Designing a minibinder against cytochrome c oxidase assembly factor 6

The binder covers a largely helical surface on the Bursaphelenchus homolog of cytochrome c oxidase assembly factor 6, where aromatic rings lie among positively charged arginines and lysines. It is an 89-residue minibinder that meets this surface with its first and third helices.

Target sequence: MSSEVPETSLKTNRKECYRARDEYLNCMDENEGDEKKCRALMVQFKSKCPASWVPHFIRKHEFGKYKNKLVEEGVLSADEKYMGTKKV

Starting binder: NSLEEIAEKIVNAILMKIFDRYYKLIENARSEDEVLRLIRELSSSIERVLDDAARAGVSASFVDEVRREYREDIAFAKLYHLLRVAAQQ

The predicted pose of the binder on its target:
């Protein structure tokens, strides 16, 4: 079991910030937005990223999910229309 | 850590500080013109850092990947904040 590697400036370490971000966002997705289950990860996210980045990445993540939902709905509608006119 | 890894870490730290500064300023922007000005300044600052890194010999694959990622982030920030100030009208 490796020990943690000390870092002198965790808020300026881009990769550590991104890791904490992804752990938090994945937790929220896996738990249907239950913030209580992901509170410790939010603390890590805030501790490792610049303060302005936290709300930015949350907003971007939610926007990305919204876009994906619209694509899925369009793909289903496109598939249904296409199959009704071309394959049958 | 290789010299390449150290250079990449330095570039990332510089960019993180630039983004944090501008995202703080943009949060308080109250007009479309102010958002667009800040986005333009942010974009110029980021591109200059990446161009300087490339001229200094930092890996082209690193510079290109970081440029692509930051352009996507800036495009989202631009969209979000333009919508925000329009809704505040």

Every structure and every shift in binding described here is a computational prediction, unchecked by experiment. Each round makes substitutions in the parent sequence, meaning the best binder so far, and only a superior variant replaces it.

Round 1. The first variant is F19->Y + D73->N + A77->Q. On helix 1, F19 rests against target W53; on helix 3, D73 forms a salt bridge with target K60 and A77 grazes target H56. The result is far inferior by the score. No reliable placement on the target emerges, so the lost charge at binder position 73 is only one possible cause.

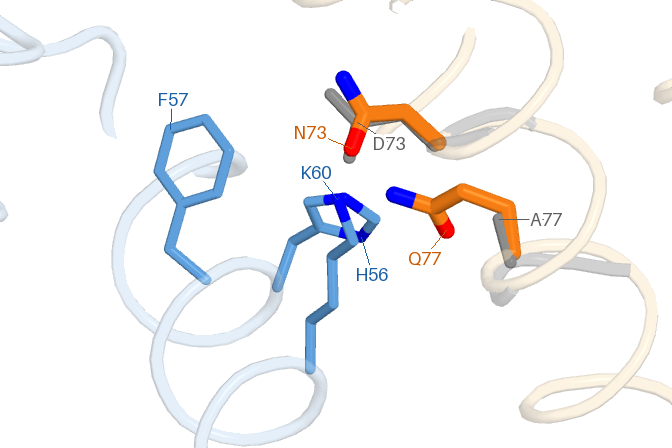
D73->N + A77->Q laid onto the parent's pose near target H56, F57 and K60, with old side chains gray, new ones orange and target residues blue. Here and below, any dashes link polar atoms that lie close in one sampled model; a bond that most other predictions lack is treated as absent in the text.

Round 2. In N12->D + Y70->Q + F76->W, the original N12 hydrogen-bonds to target R14, binder Y70 has no lasting contact, and binder F76 lies across target H56, R59, K60 and F63. By the score, this variant is inferior. D12 makes a salt bridge with target R14, Q70 brushes target R14 and Y18, and W76 keeps the old ring's partners. Binder M16 loses target T12, but the contacts offer no clear explanation.

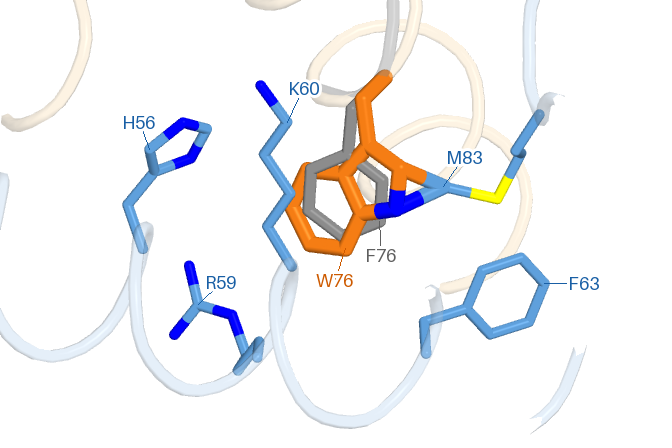
F76->W among target H56, R59, K60 and F63, with the old binder laid onto the new pose.

Round 3. N12->L + A13->V + E72->D changes the residues touching target R14, T12 and K60, respectively. It proves far inferior by the score. L12 still touches target R14 but cannot hydrogen-bond to it, V13 only grazes target L10, and D72 pairs with target K60. The binder shifts and its M16 leaves target N13 and R14, losses that may outweigh the new salt bridge.

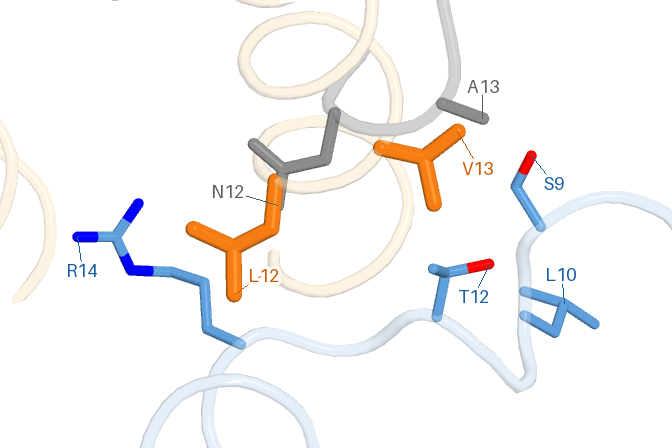
N12->L + A13->V beside target S9, L10, T12 and R14.

Round 4. Next is K9->R + E69->D + D73->A. K9 has no steady partner, while E69 and D73 form salt bridges with target R14 and K60, respectively. The score rates the variant inferior. In a shifted pose, R9 hydrogen-bonds to the backbone of target L10, D69 keeps its bridge and bonds to target Y18, and A73 meets target W53 and H56. These gains may not repay the lost bridge to target K60 and reduced packing around target R14.

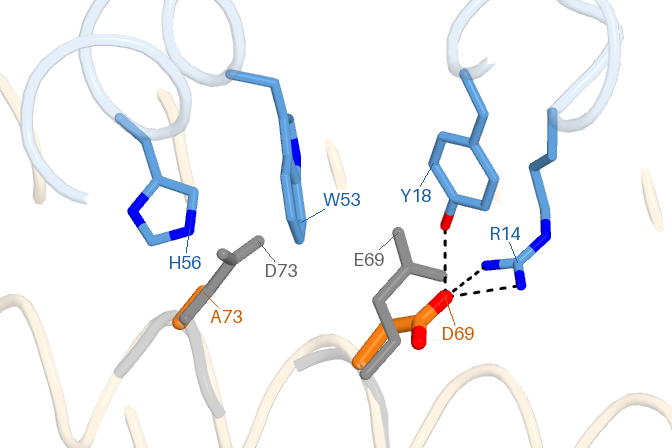
E69->D + D73->A near target R14, Y18, W53 and H56, with the old binder laid onto the new pose.

Round 5. K9->R + M16->S + D20->R stays within helix 1. K9 lacks a regular contact, M16 nestles among target T12, N13, R14, P50 and W53, and D20 touches target P50 and hydrogen-bonds to target S52. This combination is greatly inferior by the score and yields no trustworthy pose. Serine probably leaves a gap, and arginine may be unwelcome on a positive surface, though their effects cannot be separated.

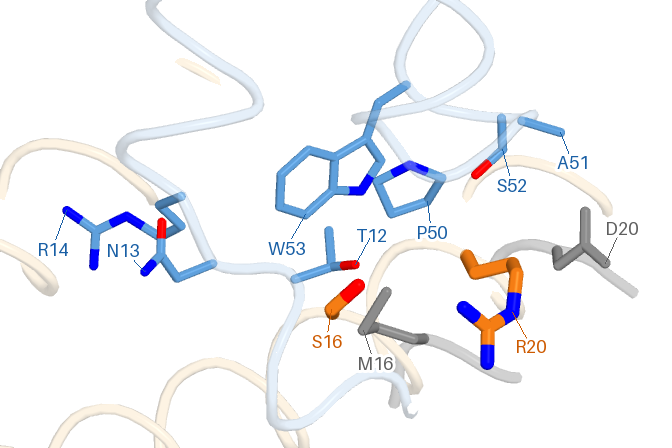
M16->S + D20->R with target T12, N13, R14, P50, S52 and W53.

Round 6. D20->Q alone replaces the aspartate that hydrogen-bonds to both the side chain and backbone of target S52. By the score, it is far inferior. The binder has no dependable modelled position, which suggests that, with these neighbors, the longer, neutral glutamine cannot stand in for aspartate.

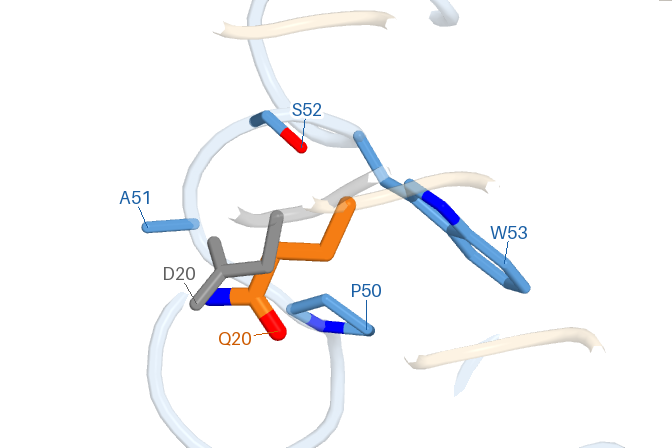
D20->Q beside target P50, A51, S52 and W53.

Round 7. On helix 3, E72->L + F76->Y + Y80->Q alters E72 against target K60, Y80 against target R59, and F76, which touches both of those plus target H56 and F63. The variant comes out far inferior by the score. Without a credible pose, the cause is unclear, although removing an acid and a ring beside these long, basic side chains could contribute.

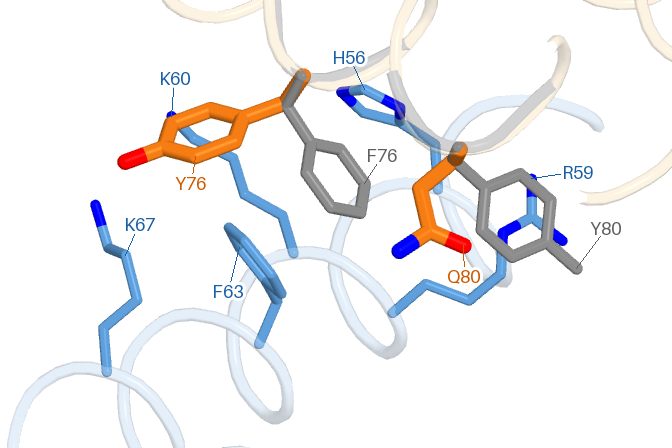
F76->Y + Y80->Q laid onto the parent's pose near target H56, R59, K60, F63 and K67.

Round 8. M16->D changes only the methionine lodged between target residues 12 to 14 and target P50 and W53. The score puts it far below the parent sequence, and no convincing pose is found. A short, charged side chain is probably a poor partner for the proline and tryptophan rings, even with target R14 nearby.

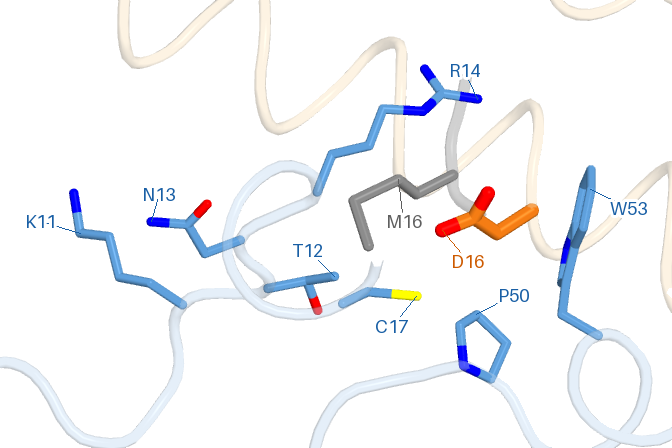
M16->D among target T12, N13, R14, P50 and W53.

Round 9. With A13->V + K17->F + E72->Q, the first two residues start against target T12 and the third against target K60. The outcome is inferior by the score. V13 retains its partner, F17 moves to target T8, and Q72 hardly reaches target K60. Neutralizing the acid beside that lysine is a plausible cost, but it is not tested alone.

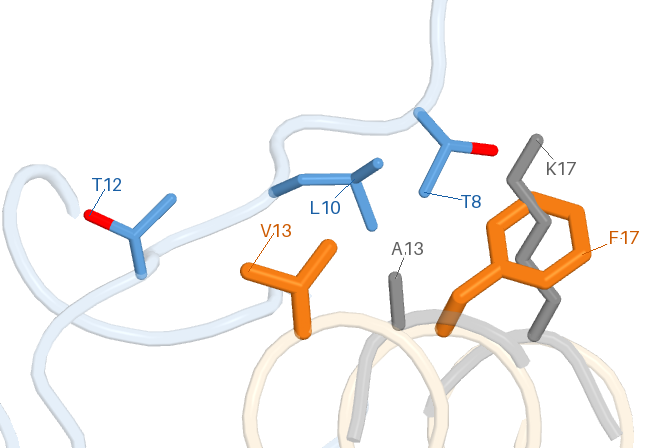
A13->V + K17->F near target T8, L10 and T12.

Round 10. D20->Q + Y23->F + K24->H returns to helix 1, where D20 bonds to target S52, Y23 leans on target H56, and K24 skims target S52. This variant is superior by the score and becomes the parent sequence. Q20 touches target P50 without the old hydrogen bonds, F23 reaches target W53 as well as H56, and H24 remains peripheral. Since D20->Q alone fares badly, one or both of its companions apparently change the balance, perhaps through the added aromatic packing.

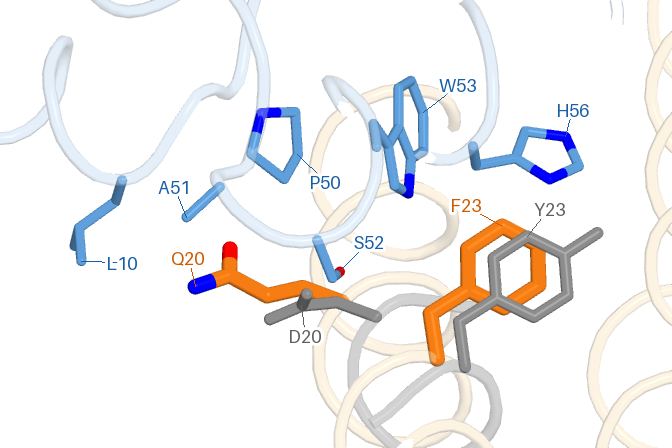
D20->Q + Y23->F with target P50, A51, S52, W53 and H56.

Round 11. F23->I swaps the ring lying against target W53 and H56 for a branched aliphatic side chain. By the score it is superior, and it is carried forward. I23 sits on target S52, binder F19 gains target H56, and binder Q20 hydrogen-bonds to the backbone of target A51 and S52. In this setting, the smaller residue may let its neighbors settle closer.

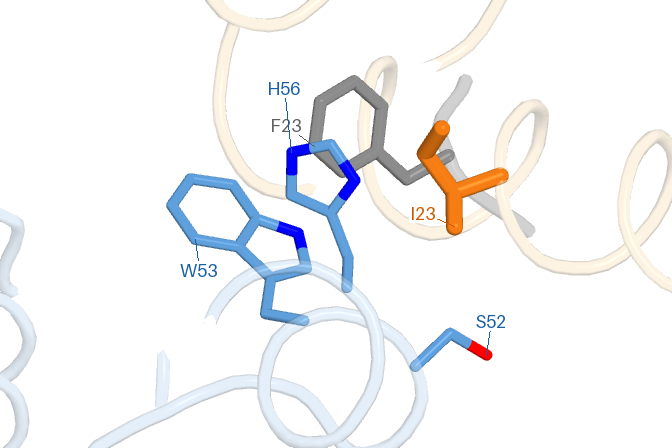
F23->I beside target S52, W53 and H56.

Round 12. A77->L enlarges a helix 3 residue that only just reaches target H56. The substitution is far inferior by the score. Binder L77 and I23 both press against that histidine, but binder Q20 loses its hydrogen bonds to target A51 and S52. In this parent sequence, extra bulk on one helix seems to disturb the fit of the other.

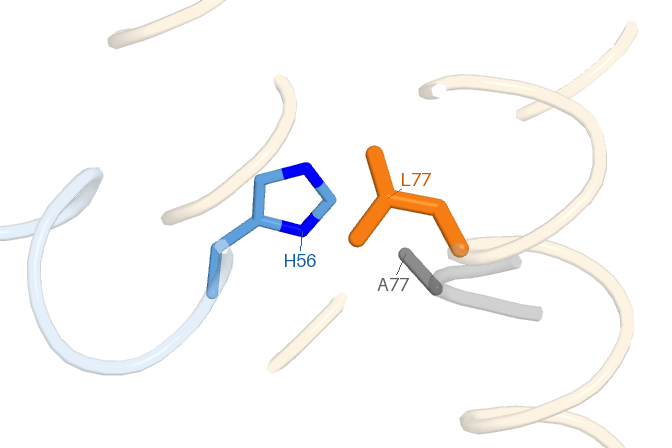
A77->L next to target H56.

Round 13. E69->M replaces the helix 3 glutamate paired with target R14. The score marks it as far inferior. M69 lies against target Y18, the salt bridge is gone, and binder Q20 again loses its bonds to target A51 and S52. Nonpolar contact appears to be a poor trade for a complementary charge here.

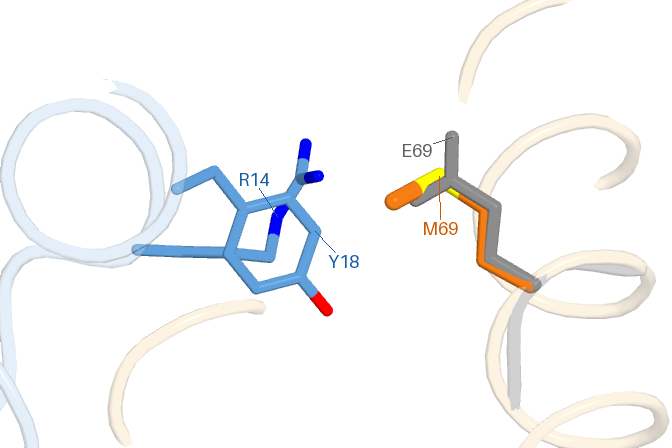
E69->M near target R14 and Y18, with the old binder laid onto the new pose.

Round 14. In I23->F + E27->D + A77->L, the outgoing I23 rests on target S52, E27 forms a salt bridge with target R59, and A77 brushes target H56. The combination is superior by the score and becomes the parent sequence. F23 spans target S52, W53 and H56, D27 keeps the bridge, and L77 meets target H56. The binder shifts, its M16 leaving target T12 and R14 but gaining a backbone hydrogen bond to target W53, while its E65 pairs with target R14. The new pose may accommodate two substitutions that were each less favorable individually, though none can take sole credit.

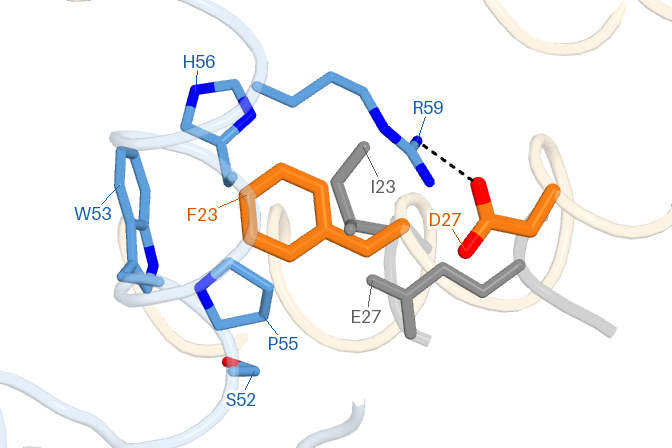
I23->F + E27->D with target S52, W53, P55, H56 and R59.

Round 15. S2->L + M16->N + Y80->W involves S2, which has no steady contact, M16 on target P50 and W53, and Y80 on target R59 and F63. By the score, the variant is far inferior. L2 stays uninvolved and W80 keeps the same partners, but N16 scarcely touches target W53. The pose moves and binder E65 loses its salt bridge. Losing methionine's packing is the likeliest cause, consistent with rounds 5 and 8.

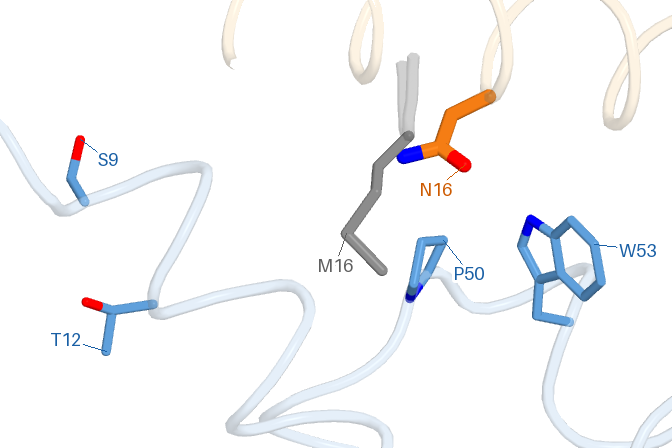
M16->N near target S9, T12, P50 and W53.

Round 16. A13->E puts an acid where alanine touches target S9 and L10. The two designs are about level by the score, so the parent sequence stays. E13 holds no lasting contact, while binder Q20 gains a hydrogen bond to target S52. Either the changes offset each other, or this contact may matter little.

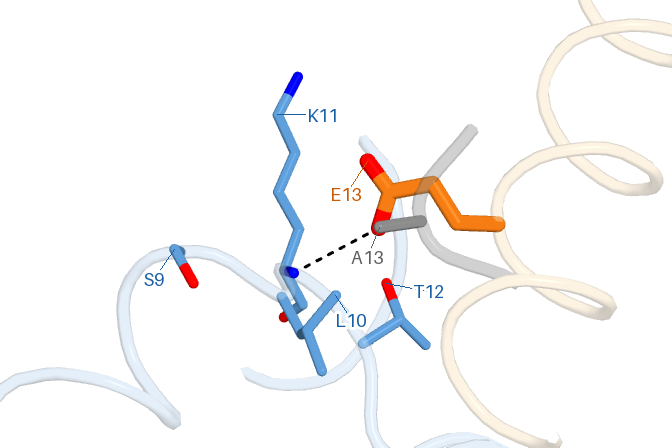
A13->E beside target S9, L10, K11 and T12.

Round 17. F23->M + E65->Y + D73->W spans both helices. F23 covers target S52, W53 and H56, and E65 pairs with target R14. Binder D73 touches target W53, hydrogen-bonds to target H56 and forms a salt bridge with target K60. The result is far inferior by the score, with no reliable pose. Losing two acids and crowding a tryptophan into the interface are plausible reasons.

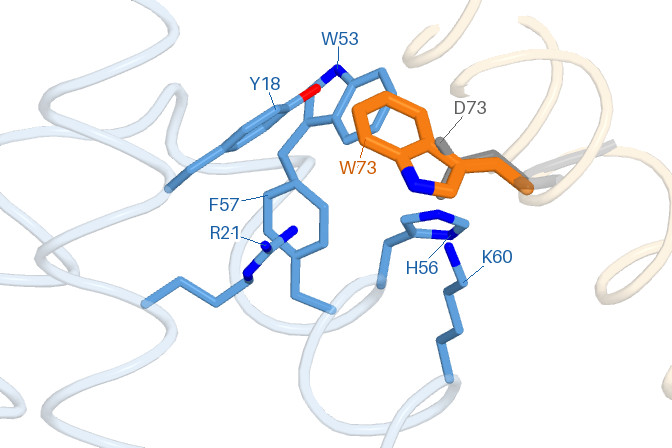
D73->W laid onto the parent's pose near target Y18, W53, H56, F57 and K60.

The best design is the one from round 14, far superior to the start by the score and with a confidently predicted interface. It carries D20->Q + Y23->F + K24->H + E27->D + A77->L.

Final binder: NSLEEIAEKIVNAILMKIFQRYFHLIDNARSEDEVLRLIRELSSSIERVLDDAARAGVSASFVDEVRREYREDIAFLKLYHLLRVAAQQ

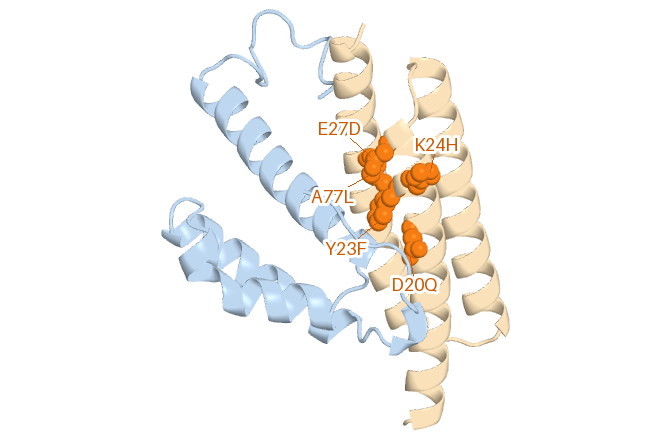
The whole final complex, with the target pale blue, the binder pale orange and side chains that differ from the start as orange spheres.

Against this target, the predictions favor a nonpolar center supported by acids. On binder helix 1, that means methionine at 16 against target P50 and W53, phenylalanine at 19 on target W53, and a hydrophobic residue at 23 near target S52, W53 and H56. On helix 3, binder F76, L77, L79, Y80 and L83 together cover target H56, R59, K60 and F63. Acidic side chains answer the target's positive charges: binder 27 pairs with target R59, binder 65 and 69 with target R14, and binder 73 with target K60.

The predictions disfavor short polar or charged residues at binder position 16 and loss of the acid at 69. Every variant lacking the acid at 73 also falls behind, though always with other substitutions present. Glutamine at 20 and leucine at 77 are each unfavorable alone yet belong to the best design, so they are best judged together with their neighbors and the pose they produce.